Our target is VapC, a bacterial ribonuclease known as the toxin of a toxin–antitoxin pair. The site on it is a patch of helices and neighbouring loops that offers hydrophobic side chains, acidic residues and exposed backbone groups.

The target sequence: MLRFLLDTNICIYLMKEQPEPVIRRFSACKPGEVGVSSITWAELCCGLEVHNSPPELTALSNSLVINDFDVQAAAFFGNLSRQFPARKNSLNRMIAAHAISLGITLVTNNVADFALYADAGLVVENWTTSA

The starting design, a minibinder of 94 residues: MIKLYEILLDFMERYFDLMIEAAEEVDDEAVKELKKLQEEYLERKKEVIEEAKKLSREELLRKALKVYKEYQSKIAAVVAKHPKFREFLKEKYQ

Here is the predicted structure of the unmutated complex.
Amino acid sequence: MLRFLLDTNICIYLMKEQPEPVIRRFSACKPGEVGVSSITWAELCCGLEVHNSPPELTALSNSLVINDFDVQAAAFFGNLSRQFPARKNSLNRMIAAHAISLGITLVTNNVADFALYADAGLVVENWTTSA
Amino acid sequence: MIKLYEILLDFMERYFDLMIEAAEEVDDEAVKELKKLQEEYLERKKEVIEEAKKLSREELLRKALKVYKEYQSKIAAVVAKHPKFREFLKEKYQ
């Protein structure tokens, strides 16, 4: 059962194998418990060369559930946008809406960037601190 | 400390446990076959870990990925051969 949705920075930490608390926390999860939004996956793909996928990214694709940013996530994004109309970072709002729509925890090292969305039901964890 | 290749290999091991648990509900023959594959996999995992001293980070991760995909395919073949198990998995993951 899916429990955690990772942001882009956490995925990069996994691929770099640091900091250790992120790696340790991820290693303690069961297959199927950790995923990403397809929005986050698209962002990771922006850094790729067309001809090769680095083995770290391939390992992530085999270790994570990649969740389509579907109609339901889009509806939550609309509601969140109306509730917080002054917020500028729509990419963060999309992944927050996706986590809320799935009923799971967003994992990020930028807790402050997501703090306001707690009022809409977002639960956030920071895996860069000790477990 | 903990490396991505180790996580990948541990996830395959845990995936075997999950698949065996599911097969135990419906198909004793699938259970036997999965347990044999799991024993084979654990030997292959041990070999990869022993090679860690000799391989670069990238080479090791690529080798772990090859092993992961090989056993992912072997598990899929067991599912394809056992209709009761395949049907049960469809119901569980719908």

Every structure and binding effect here was computed, and none was measured.

At the start, the binder's first helix ran from the target's Glu17 and Ala59 across Phe26 and Ser27 to Pro31. Its third helix lay along the target's stretch from Pro55 to Asn62. In each round, a script made one swap in the best design so far, which we will call the reference.

## Round 1: K69T

Here K69T kept predicted binding steady. The binder's Lys69, on the third helix, only grazed the target's Thr58 and Asn62, and threonine still brushed Asn62. The long, charged side chain apparently had little to lose in this setting.

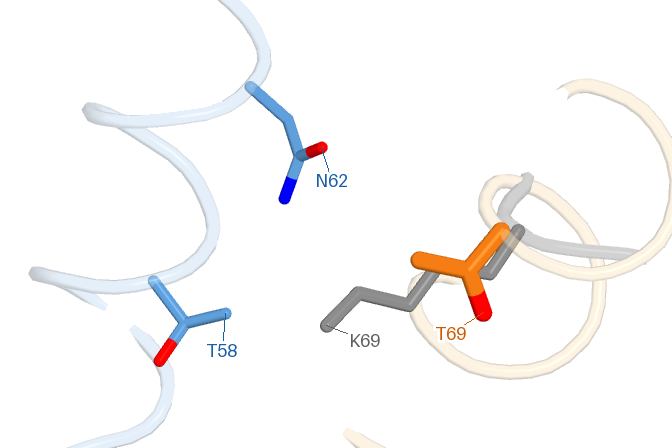
K69T beside the target's Thr58 and Asn62, with the old side chain in gray, the new one in orange and target residues in blue. Here and below, any dashes link polar atoms that lie close in one sampled model; the discussion ignores those that don't recur across predictions.

## Round 2: K69D

Once K69D was in the sequence, computed affinity was essentially unchanged. Aspartate reversed the charge and made no lasting contact with the target, which suggests that lysine's faint contacts counted for little. The reference kept Lys69.

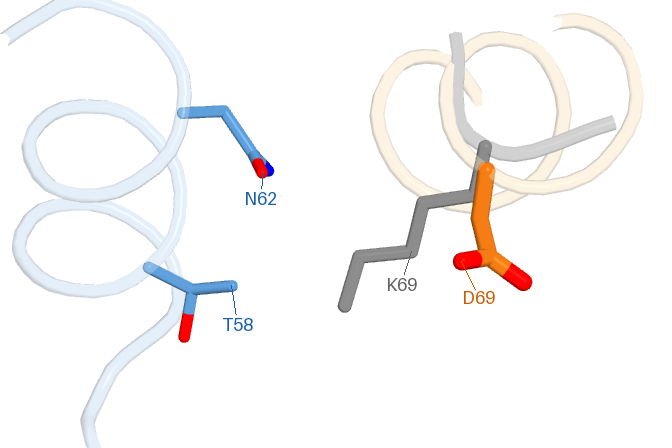
K69D beside the target's Thr58 and Asn62.

## Round 3: R14N

The R14N variant was predicted to bind about as well as the reference. Arg14, on the binder's first helix, hydrogen-bonded to the backbone of the target's Ser27 and Cys29 and rested against Pro31. The shorter asparagine kept only the proline contact, so those bonds seemed dispensable as arginine made them. The swap was not carried forward.

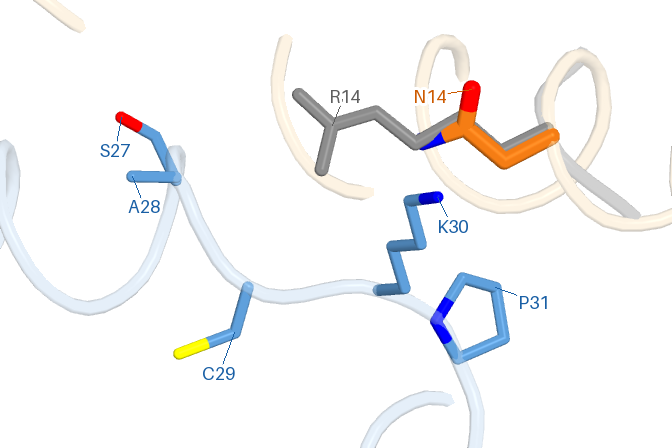
R14N with the target's residues from Ser27 to Pro31.

## Round 4: I7T

Upon I7T, the modelled complex formed far less readily. Ile7, on the binder's first helix, had nestled against the target's Phe26 and Ser27. With threonine, the binder could not be placed reliably, so we have no new contacts to read. A smaller, more polar side chain was probably a poor partner for the aromatic ring.

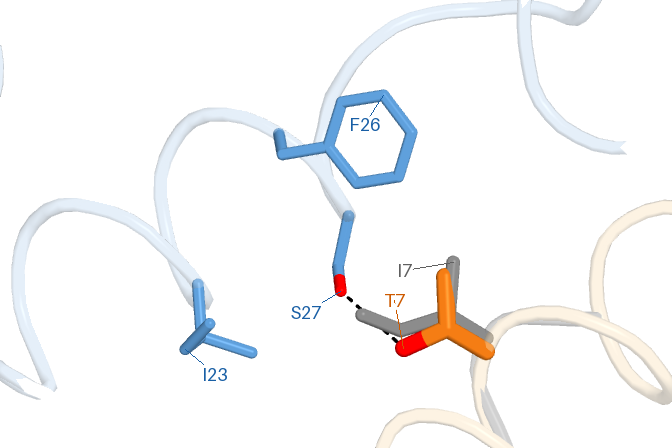
I7T with the target's Ile23, Phe26 and Ser27.

## Round 5: K69N

When the K69N variant was assessed, it was predicted to bind less strongly than the reference. Asparagine lost lysine's light touch on the target's Thr58 and still skimmed Asn62. Threonine had done the same without penalty, so the contacts do not explain this drop.

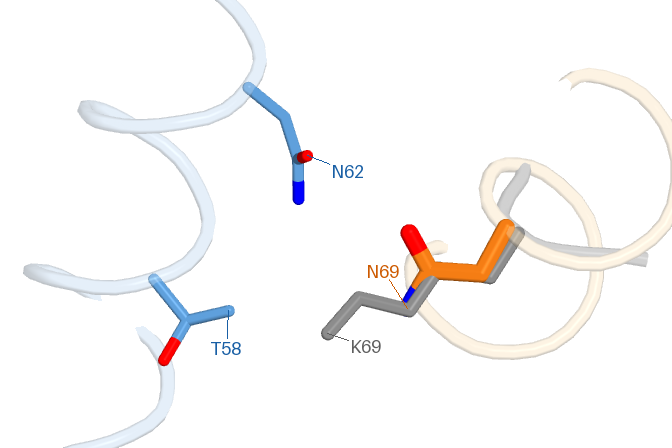
K69N beside the target's Thr58 and Asn62.

## Round 6: R14K

Here R14K raised predicted binding, and the variant became the reference. Like arginine, lysine hydrogen-bonded to the backbone of the target's Ser27 and Cys29 and lay against Pro31. Its compact amine may suit the backbone where this target helix gives way to a loop, but the matching contacts leave the reason open.

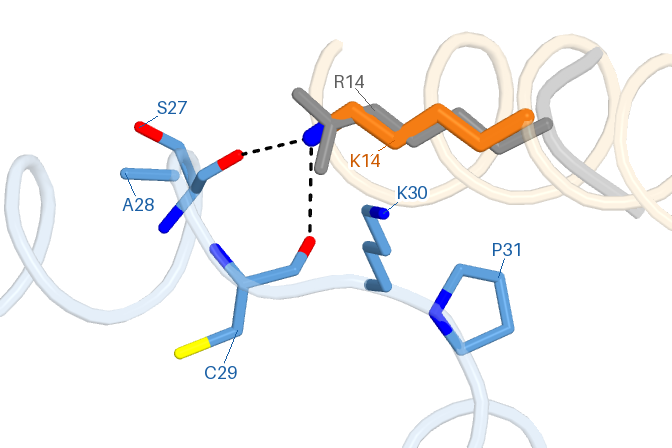
R14K with the target's residues from Ser27 to Pro31.

## Round 7: R44A

With R44A in the sequence, expected affinity stayed about where it was. Position 44 sat on the binder's second helix, and neither arginine nor alanine held any contact with the target, which probably explains the indifference. The reference kept Arg44.

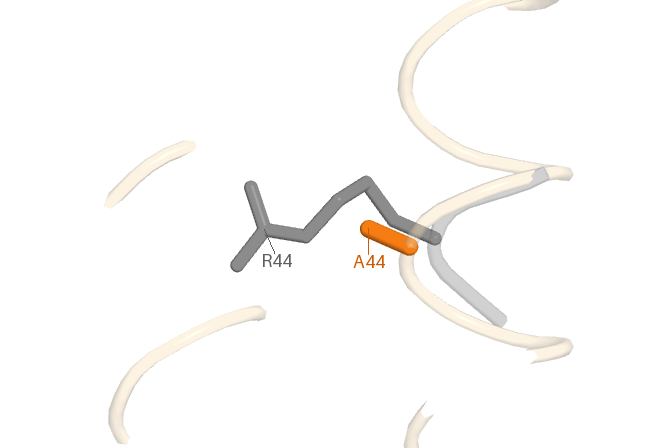
R44A, with no target residue near enough to be drawn.

## Round 8: I7T

The I7T variant, now made alongside Lys14, was predicted to bind far worse than the reference. Again the model found no dependable placement once isoleucine's packing against the target's Phe26 and Ser27 was removed. The gain at binder position 14 evidently could not make up for it.

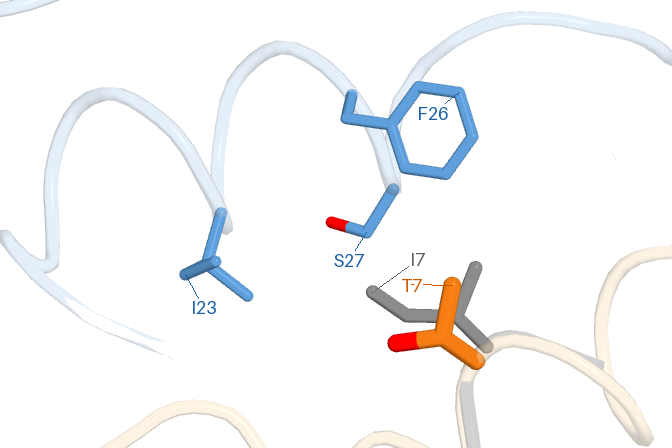
I7T laid onto the earlier design's pose, with the target's Ile23, Phe26 and Ser27.

## Round 9: L4R

Upon L4R, the complex was predicted to form far less readily. Leu4, at the start of the binder's first helix, was tucked against the target's Glu17, Glu56 and Ala59, and its backbone hydrogen-bonded to Glu17. You might expect two glutamates to welcome an arginine, yet no trustworthy bound arrangement emerged. The spot probably needs a compact, nonpolar side chain and has little room for a long, charged one.

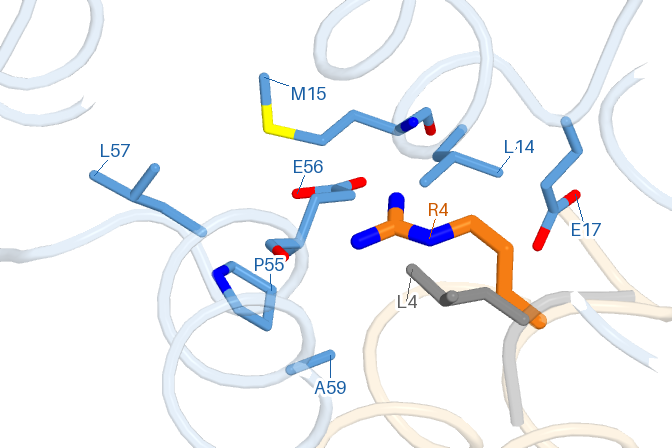
L4R laid onto the earlier design's pose, with target residues including Glu17, Glu56 and Ala59.

## Round 10: E58W

Assessed against the reference, the E58W variant bound less strongly in the prediction. Glu58, on the binder's third helix, leaned on the target's Pro55, and so did tryptophan. Aromatic rings often stack well on proline, but the extra bulk found no new partner. The contacts alone do not account for the loss.

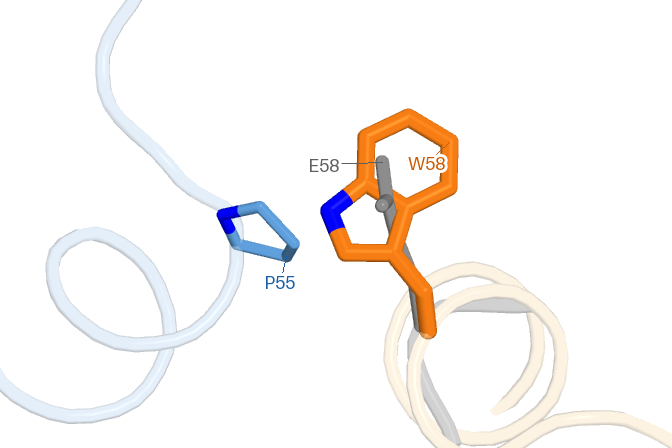
E58W beside the target's Pro55.

## Round 11: L65N

Here L65N raised predicted binding by a large margin. Leu65, on the binder's third helix, had rested on the target's Pro55, Thr58 and Ala59. Asparagine stayed against Thr58 and Ala59 while adding hydrogen bonds to the backbone of Pro55 and Ala59, and to Asn62. Elsewhere, the binder's Phe11 gained contact with the target's Cys29, and its Lys69 settled against the target's Asn62.

An amide can both donate and accept hydrogen bonds, so it probably satisfied polar groups that leucine could only cover. This variant, carrying R14K+L65N, became the reference.

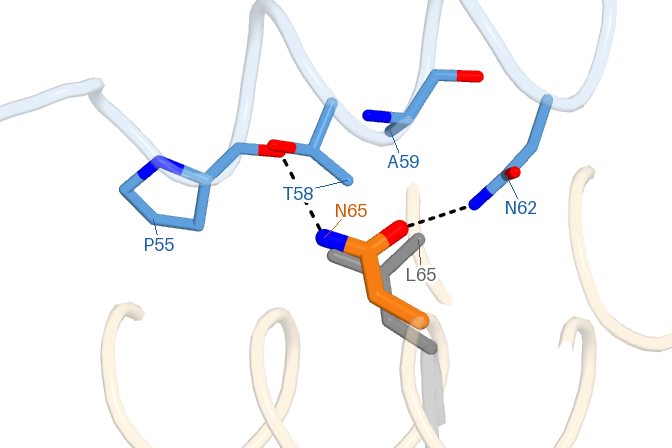
L65N with the target's Pro55, Thr58, Ala59 and Asn62.

## Round 12: N65I

Once N65I was in the sequence, computed affinity was lower. Isoleucine touched the target's Pro55, Thr58 and Ala59, as leucine had, but could make none of the amide's hydrogen bonds. The binder's Leu8 also came away from the target's Ala59, and its Lys69 lost both packing and a hydrogen bond with the target's Asn62. That supports the idea that the polar network mattered, and Asn65 stayed.

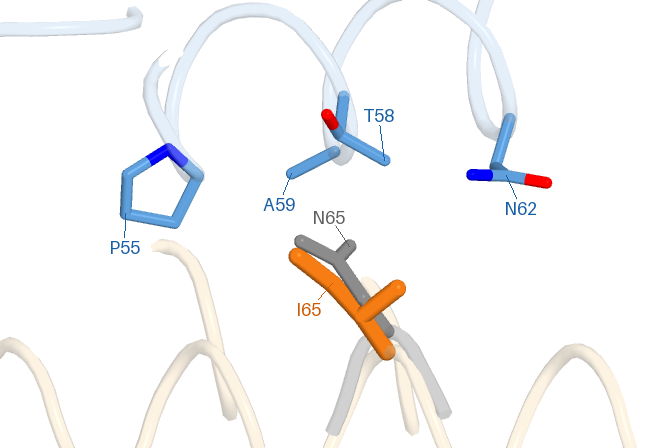
N65I with the target's Pro55, Thr58, Ala59 and Asn62.

## Round 13: M1L

The M1L variant was expected to bind about as well as the reference. Met1, at the binder's tip, made only glancing contact with the target's Glu17 and Gln18, and leucine made none that persisted. This end residue seemed to contribute little, and the reference stood.

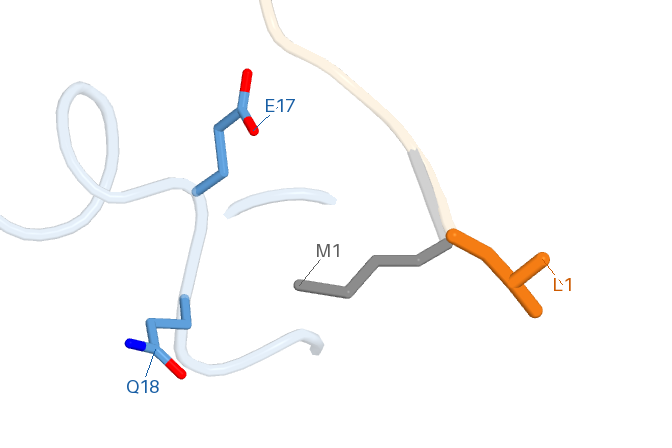
M1L near the target's Glu17 and Gln18.

## Round 14: F11Y

Upon F11Y, the modelled complex formed about as readily as before. Phe11, on the binder's first helix, sat among the target's Phe26, Cys29, Pro31 and Ser63. Tyrosine kept those partners, reached Lys30 and hydrogen-bonded to the backbone of Phe26. The new bond may only have repaid the cost of taking a hydroxyl out of water. The reference kept Phe11.

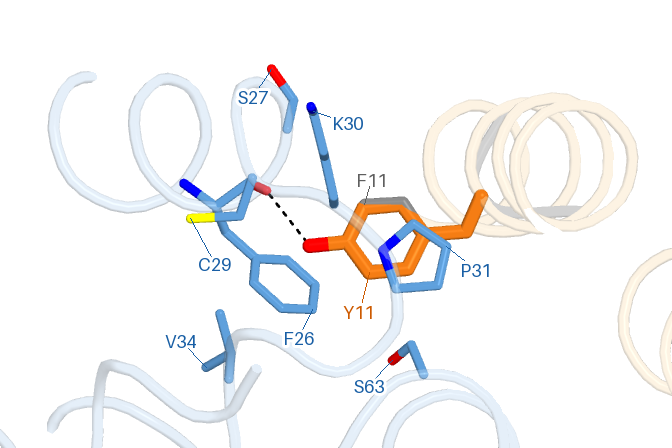
F11Y with target residues including Phe26, Cys29, Lys30, Pro31 and Ser63.

## Round 15: F11I

When the F11I variant was assessed, its predicted binding was weaker than that of the reference. Isoleucine held on to the target's Pro31 and Ser63 but lost Phe26 and Cys29. A new contact between the binder's Leu8 and the target's Asn62 did not compensate. Since tyrosine was tolerated, the reach of an aromatic ring seemed to matter more than hydrophobicity alone.

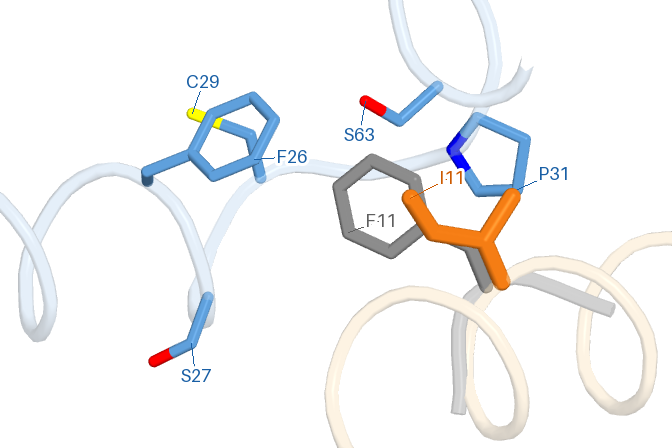
F11I with the target's Phe26, Ser27, Cys29, Pro31 and Ser63.

## Round 16: R62I

Here R62I left predicted binding about level. Arg62, on the binder's third helix, lay against the target's Pro55 without forming a salt bridge to the target. Isoleucine supplied the same contact, so the charge appeared unnecessary. The reference did not change.

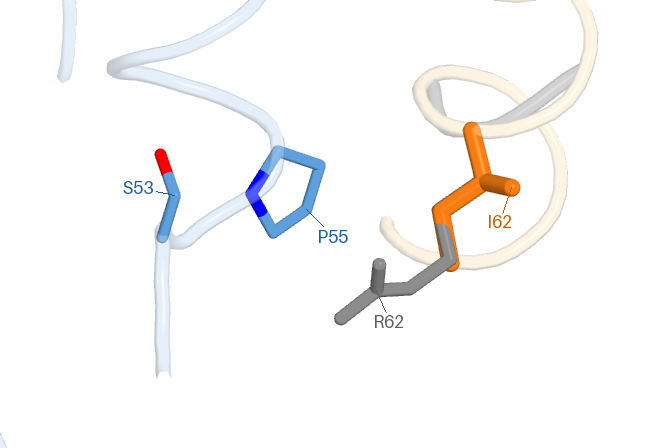
R62I near the target's Ser53 and Pro55.

## Round 17: R62V

With R62V in the sequence, computed affinity was again about the same. Even the small valine preserved arginine's contact with the target's Pro55, suggesting that a little hydrocarbon surface was enough here. The binder kept Arg62.

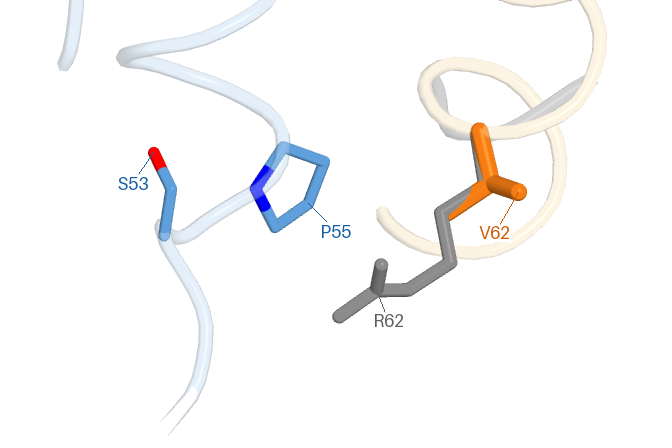
R62V near the target's Ser53 and Pro55.

## The resulting design

The best design carried R14K+L65N. It was predicted to bind far better than the start, and its interface was modelled with confidence.

Its sequence: MIKLYEILLDFMEKYFDLMIEAAEEVDDEAVKELKKLQEEYLERKKEVIEEAKKLSREELLRKANKVYKEYQSKIAAVVAKHPKFREFLKEKYQ

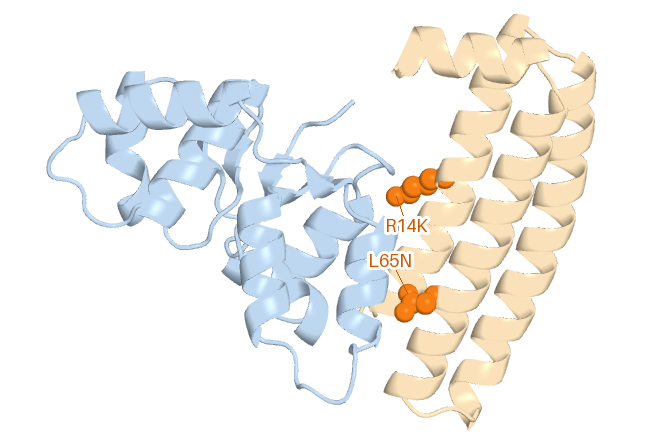
The whole final complex, with the target in pale blue, the binder in pale orange and the side chains changed by R14K+L65N as orange spheres.

So what does this target want from a binder? On the first helix, the predictions favored nonpolar anchors: Leu4 against the target's Glu17, Glu56 and Ala59, and Ile7 against its Phe26 and Ser27. They also favored an aromatic ring at binder position 11, either phenylalanine or tyrosine. At position 14, facing the backbone of the target's Ser27 and Cys29, lysine did best of the residues tried.

On the third helix, the predictions favored asparagine at position 65, where it hydrogen-bonded to the target's backbone and Asn62. The binder's Tyr68 and Lys69 also engaged Asn62, and its Arg57 formed salt bridges with the target's Glu17 and Glu56, although Arg57 and Tyr68 were never varied. Binder positions 1, 44 and 62 tolerated the swaps tried.

Above all, the predictions argued against threonine at binder position 7 and arginine at position 4. They also disfavored leucine or isoleucine at 65, isoleucine at 11 and, for less clear reasons, tryptophan at 58 and asparagine at 69. The favored binder paired close nonpolar packing along one helix with a well-placed amide on the other.